Q: How does a nanobody grip a largely helical surface where greasy side chains lie among charged ones? The target is an HTH marR-type domain-containing protein from Actinomycetes.

Its sequence: MTEQDGPELTFLLGLGFQLVLGEFTARVAAAGYPDLRPVHGMVFQILHAQGTTGTELAARLGVTKQAAGQIVDDLERRGYLRREPHPAGGRRKLVVLTDAARRHLMTAGAILHELEAELGDRTGADIPTLRRELSRLVTGLSDGEPPPLRPVW

The starting nanobody: QVQLVESGGGMVQPGGSLRLSCAASGFTFSKYDMSWVRRAPGKGPEWVSKINNGGSRTLYADSVKGRFTISRDNAKNTLYLQMNSLKPEDTALYYCAKIEYGFFAEYYDWGQGTQVTVSS

Co-folded model of the target and the binder:
Amino acid sequence: MTEQDGPELTFLLGLGFQLVLGEFTARVAAAGYPDLRPVHGMVFQILHAQGTTGTELAARLGVTKQAAGQIVDDLERRGYLRREPHPAGGRRKLVVLTDAARRHLMTAGAILHELEAELGDRTGADIPTLRRELSRLVTGLSDGEPPPLRPVW
Amino acid sequence: QVQLVESGGGMVQPGGSLRLSCAASGFTFSKYDMSWVRRAPGKGPEWVSKINNGGSRTLYADSVKGRFTISRDNAKNTLYLQMNSLKPEDTALYYCAKIEYGFFAEYYDWGQGTQVTVSS
Repeated sequence: MTEQDGPELTFLLGLGFQLVLGEFTARVAAAGYPDLRPVHGMVFQILHAQGTTGTELAARLGVTKQAAGQIVDDLERRGYLRREPHPAGGRRKLVVLTDAARRHLMTAGAILHELEAELGDRTGADIPTLRRELSRLVTGLSDGEPPPLRPVW
Repeated sequence: QVQLVESGGGMVQPGGSLRLSCAASGFTFSKYDMSWVRRAPGKGPEWVSKINNGGSRTLYADSVKGRFTISRDNAKNTLYLQMNSLKPEDTALYYCAKIEYGFFAEYYDWGQGTQVTVSS
């Protein structure tokens, strides 16, 4: 067993994320979403329960209002989002999901589940234990509430 | 521990019907959205249908709209899929899935599946 001889933990976390996310993205593309990236799934998950303003979306993504606006404009043009009148009135709009975005989330979820299930067989790693220990790490470092996962990758 | 046990699969002729059931335990069933996912031979997973925790909202893949109906009985901790007008392309292993909201996509826990075979 050479576990103690591997690279430092910080590197392993970064490379593991990069490798798994790359495979996820490729499979989602092959399933009919070649132009959707993981950041788009993050946007859809923020909106899954109810719509938000563009300002609130920017805050939750950890990006500027301009960057969030560009993402929303692109996704609206492609039929994944729409803007609706805000229930409180005014000139601000709610950004909401369409059924196309909801279908994407479900399809991507099935793909991610299968990919994560394959990891143990492919690598010999104990994936359920890894997930549990990573959850403990995140919780301990976050002191309760984890910060947003910024989409800088 | 979450347990999801699918049943009701079998062989049917094209045009036939089946009703799948999924017995859920190890969690508060009525708090979670649920889904059906299928895997055809030689293919990756295909999402089929979703139902919200209260049963009031459903969503279907285009390939099954009008033929399949998802439902749930929260008193019995059971999820259902009524499959009508079955086609050979519906042949697959069907999984019951508990949905938790993920970060990039929906997050699933799956059962072991029940086989549906539609043969001419």

A: It uses its CDR2 and CDR3 loops together with part of its framework. Every structure here, and every gain, loss or tie, is computed rather than measured. Numbering runs sequentially along each chain, without an antibody scheme.

Q: Each round mutates the running best. What does D109S do in CDR3?

A: The modelled interface deteriorates sharply. The binder's Asp109 only grazes the target's His113, yet with serine the nanobody cannot be placed reliably. So slight a contact doesn't explain the loss.

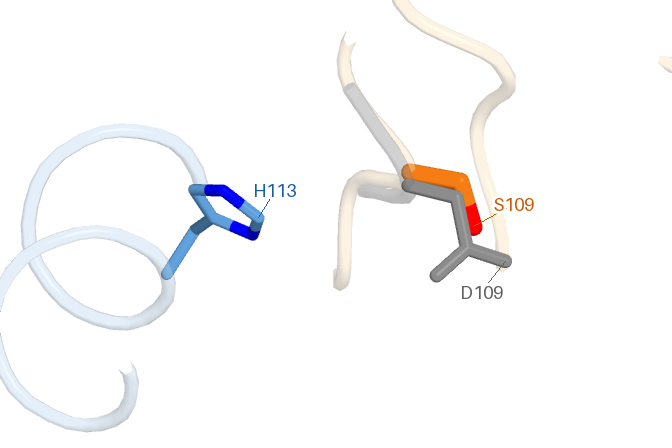
D109S beside target His113, with the old side chain gray, the new one orange and the target blue. Dashes in these pictures mark polar contacts in a single prediction; the discussion ignores those that don't recur across predictions.

Q: And E106P, in the same loop?

A: This is expected to be a stronger binder, and becomes the running best. Proline gives up a backbone hydrogen bond to the target's Leu105, but still rests against Leu105 and Met106 and adds Gly109. Its rigid, nonpolar ring may steady the loop on this uncharged patch.

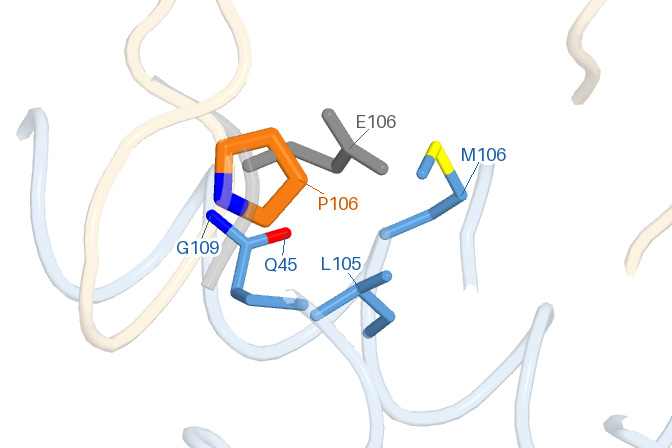
E106P with target Gln45, Leu105, Met106 and Gly109.

Q: What about nearby Y108L?

A: The modelled interface holds level, so tyrosine stays. Leucine loses the hydrogen bond to the backbone of target Met106, but keeps the contacts with Gly109 and Ala110 and its own backbone bond to His113. The tyrosine hydroxyl seems dispensable.

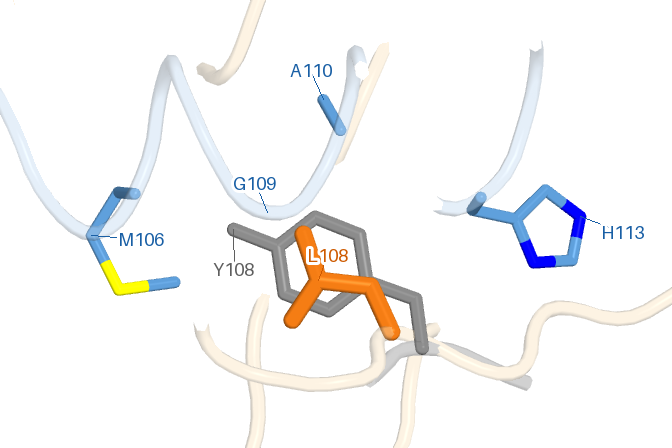
Y108L with target Met106, Gly109, Ala110 and His113.

Q: How does K31S fare, in CDR1?

A: Predicted binding is about the same, and lysine remains. Neither side chain makes lasting contact with the target.

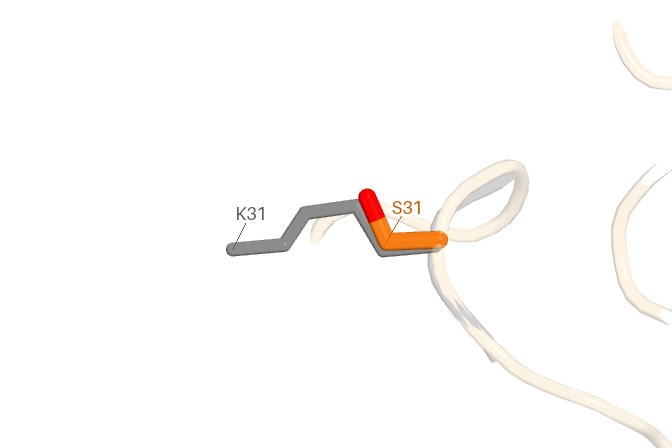
K31S, with no target residue near enough to draw.

Q: What comes of L59V/A105E, spanning CDR2 and CDR3?

A: A much weaker binder is expected. Leu59 lies against the target's Asp99, Arg102 and Arg103, whereas valine only brushes Arg102. Glu105 reaches target Phe24 and Leu112, putting charge in greasy surroundings, and loses alanine's backbone hydrogen bond to Gln45. The nanobody shifts, and its Arg39 loses a salt bridge to target Glu114. Either mutation could be responsible.

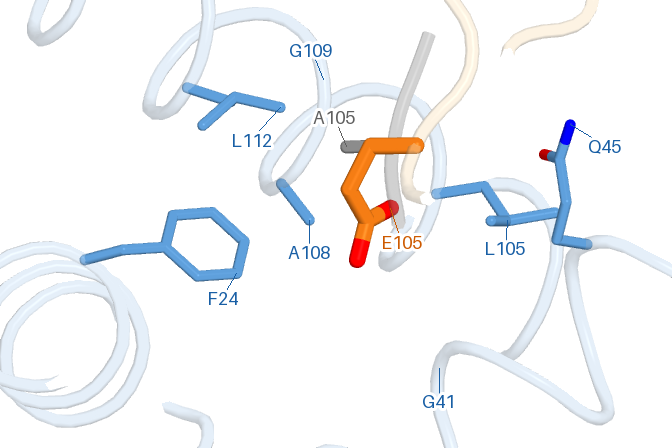
A105E with target Phe24, Gln45, Ala108 and Leu112.

Q: And L59Q/P106Y?

A: The modelled interface deteriorates greatly. Gln59 merely skims the target's Asp99 and Arg102, while Tyr106 trades proline's contact with target Gly109 for His48. Lost leucine packing and a more flexible loop are both plausible causes, which this round cannot separate.

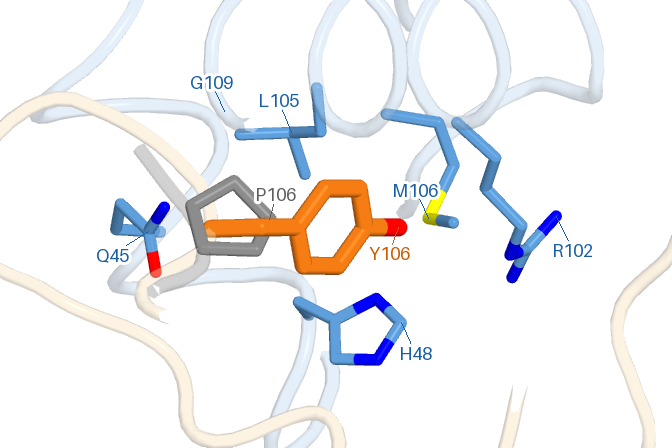
P106Y with target His48, Leu105, Met106 and Gly109.

Q: What happens with A105G?

A: It is expected to be a weaker binder. Glycine loses the contact with target Ala108 and the hydrogen bond to Gln45, and the binder's neighboring Phe104 parts from target Trp153. Alanine's methyl group probably helps seat the loop.

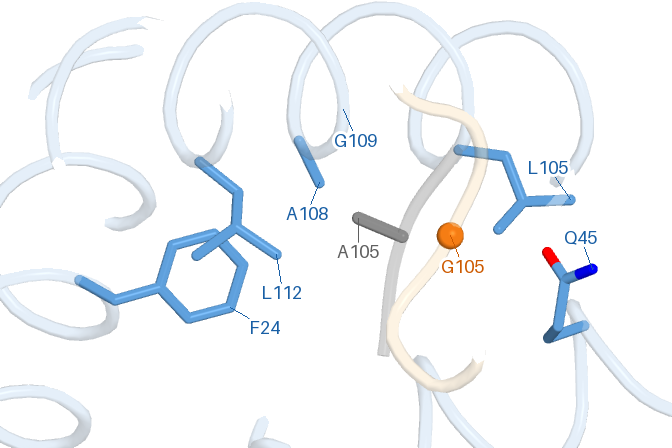
A105G with target Gln45, Leu105 and Ala108.

Q: How about L59I?

A: The modelled interface deteriorates. Isoleucine keeps the target's Arg102 but lets go of Asp99 and Arg103. It matches leucine in size and greasiness while branching closer to the backbone, so shape appears to matter here.

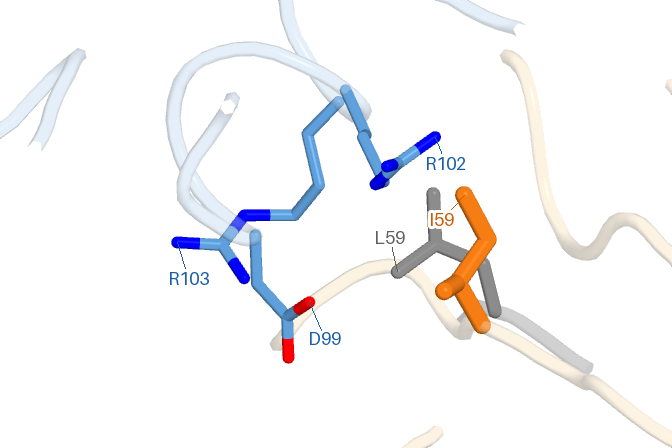
L59I with target Asp99, Arg102 and Arg103.

Q: Back in CDR3, what does Y107A do?

A: Expected binding hardly changes, and the running best stands. Tyrosine by now has only a glancing contact with target Arg131, so alanine, with no stable contact, presumably gives up little.

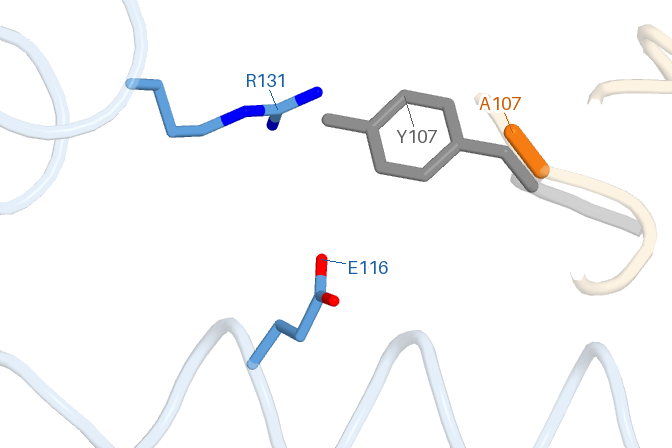
Y107A with target Glu116 and Arg131.

Q: And F104I?

A: The modelled interface is about as good as before, so phenylalanine stays. Its ring nestles among the target's Phe17, Leu21, Pro38, Met42, Leu149 and Trp153, whereas isoleucine meets only Phe24. The contacts don't explain why this costs so little.

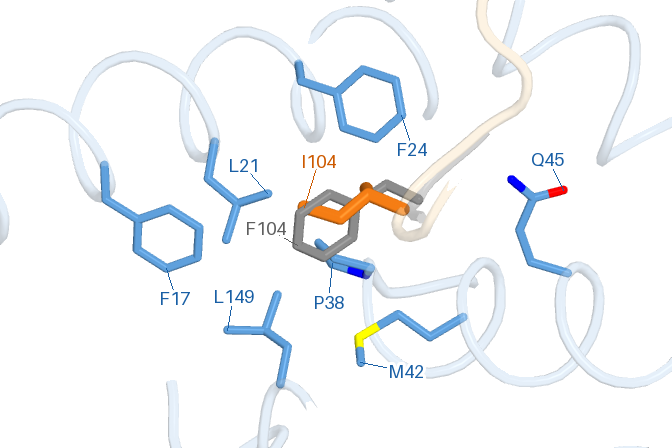
F104I with target Phe17, Leu21, Phe24, Pro38 and Met42.

Q: What about K50M/Y107E, in CDR2 and CDR3?

A: The modelled interface improves, and both mutations join the running best. Met50 keeps lysine's contact with target Met106 while removing a positive charge near Arg102. Glu107 forms a salt bridge with target Arg131, though it also sits near the like-charged Glu116. Better charge matching is a likely reason, but neither mutation can be credited alone.

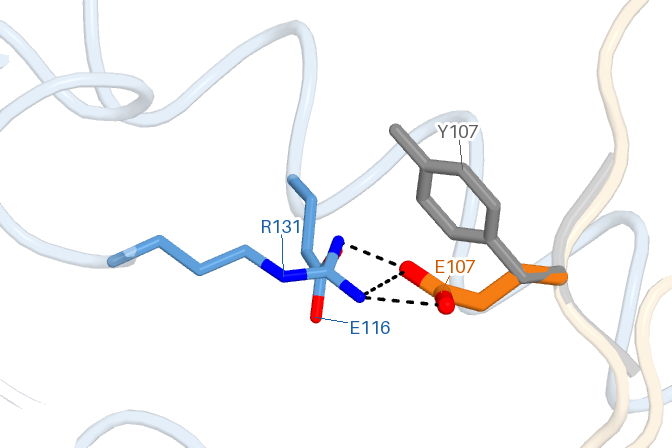
Y107E with target Glu116 and Arg131.

Q: How does F104W compare with that design?

A: A weaker binder is expected. Tryptophan keeps most of the target's hydrophobic pocket but loses Phe17, and the binder's Ala105 comes away from target Ala108 and Leu112. The larger ring may push its neighbor out of place.

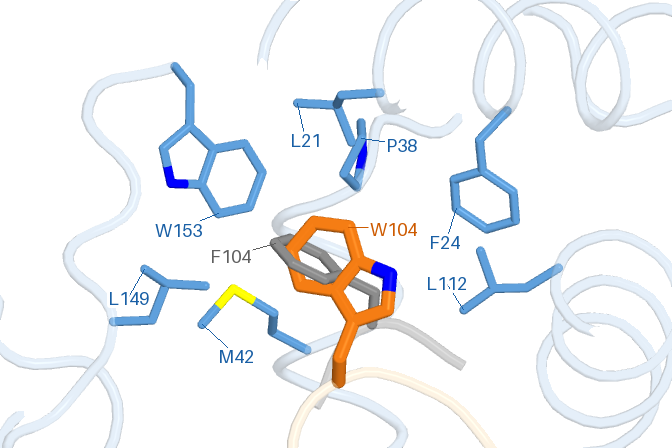
F104W with target Leu21, Pro38, Met42, Leu149 and Trp153.

Q: What does R57E/E107M do?

A: Predicted binding stays level, and neither is kept. In CDR2, Glu57 sheds both arginine's contact with target Arg102 and the like-charge pairing. Met107 loses the salt bridge to target Arg131 but also escapes repulsion from Glu116. Gains and losses may cancel.

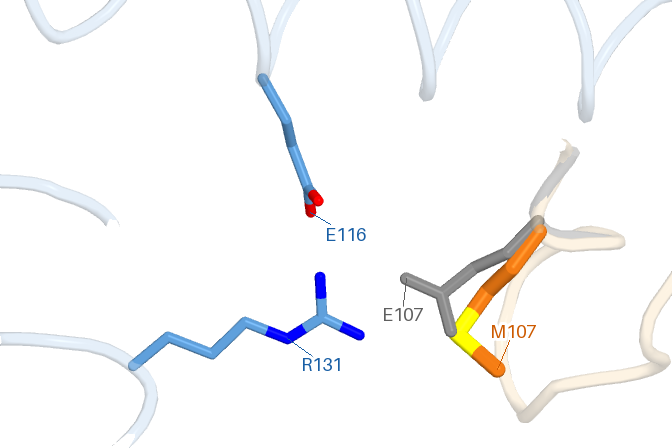
E107M with target Glu116 and Arg131.

Q: And Y101E, in CDR3?

A: It is expected to be a stronger binder, and takes over as the running best. Tyrosine leans on the target's His48 and Met106, while glutamate only skirts Gln45 and His48. Elsewhere, the binder's Val37, Pro45 and Tyr108 gain contacts with target Ala110, Ile111 and His113, respectively, although losses include the hydrogen bond from binder Ala105 to target Gln45. A subtle resettling might help, but the local contacts offer no clear reason.

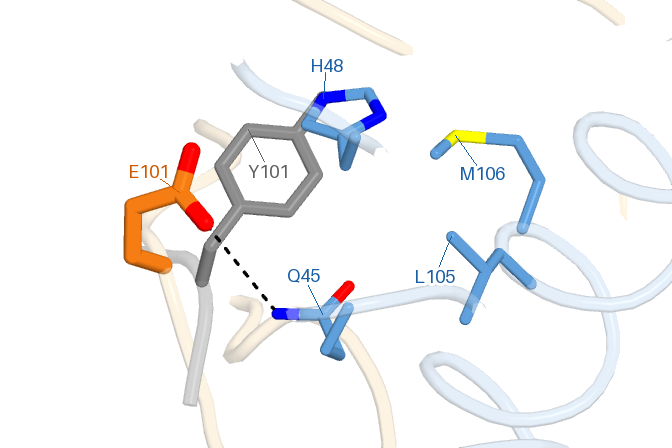
Y101E with target Gln45, His48, Leu105 and Met106.

Q: What comes of A105Q?

A: The modelled interface deteriorates, so alanine stays. Glutamine leaves target Ala108 for Phe24 and Leu112, and the binder's Phe104 moves onto those same residues, losing target Phe17 and Leu149. A long polar side chain seems to crowd this spot.

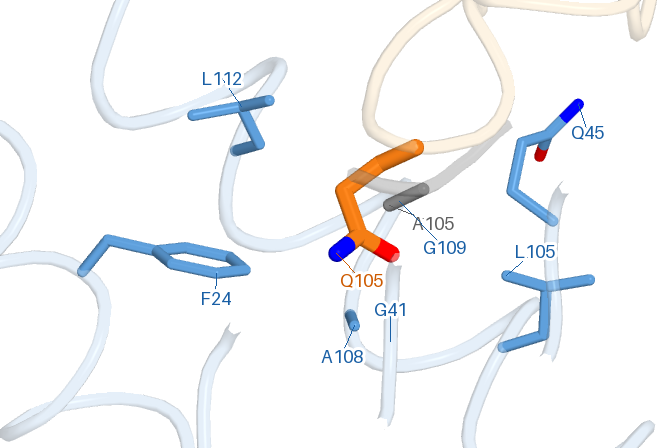
A105Q with target Phe24, Ala108 and Leu112.

Q: And R57W/E107W?

A: This variant is expected to be a weaker binder and is set aside. Trp57 lies against target Arg102 without arginine's like charge, while Trp107 exchanges the salt bridge to target Arg131 for contact with Glu116. That bridge also disappears in R57E/E107M at no net cost, so added bulk at either position may contribute.

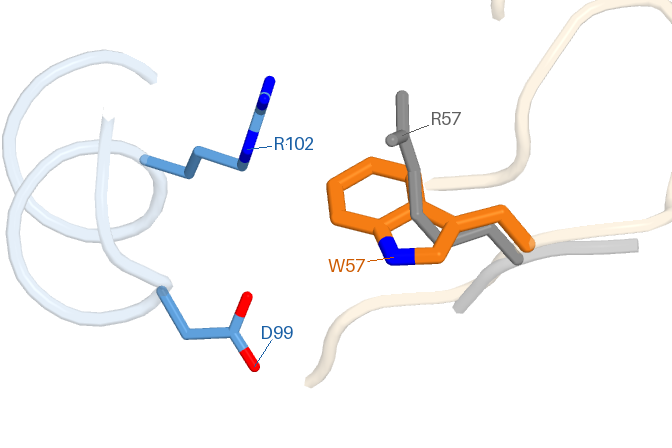
R57W with target Asp99 and Arg102.

Q: Which design comes out best overall?

A: The one carrying K50M/Y101E/E106P/Y107E. It is expected to be a much stronger binder than the start, and its interface is predicted with confidence.

Its sequence: QVQLVESGGGMVQPGGSLRLSCAASGFTFSKYDMSWVRRAPGKGPEWVSMINNGGSRTLYADSVKGRFTISRDNAKNTLYLQMNSLKPEDTALYYCAKIEEGFFAPEYDWGQGTQVTVSS

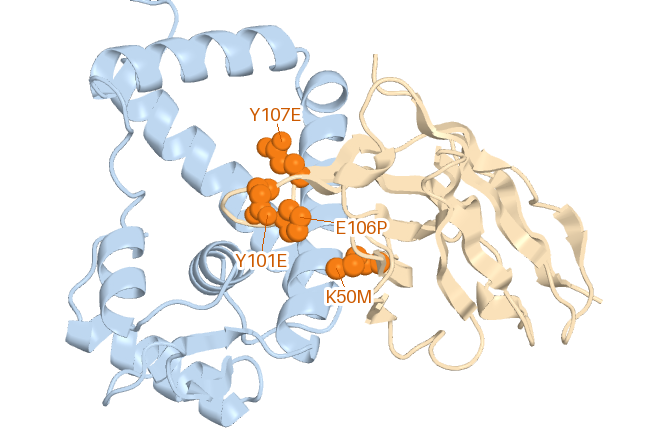
The whole final complex, with the target pale blue, the binder pale orange and side chains that differ from the start as orange spheres.

Q: So what does this target want from a binder?

A: The predictions favor a largely nonpolar face along the target helix running from Asp99 to Glu114. The binder's Val37, Pro45, Trp47, Met50, Leu59, Pro106, Tyr108 and Trp110 supply it, while its Phe104 fills the adjoining hydrophobic pocket. Polar links complete the fit: binder Arg39 and Glu107 pair with target Glu114 and Arg131, and the backbone of binder Gly102 bonds to target Gln45.

On the binder, the preferred side chains are leucine at 59, small alanine at 105, rigid proline at 106 and glutamate at 101, with Met50 and Glu107 favored as a pair. Isoleucine at 104, alanine at 107 and leucine at 108 are tolerated. The predictions argue against tryptophan at 104, glycine or long polar residues at 105, tryptophans at 57 and 107 together, and serine in place of Asp109, however little that residue touches the target.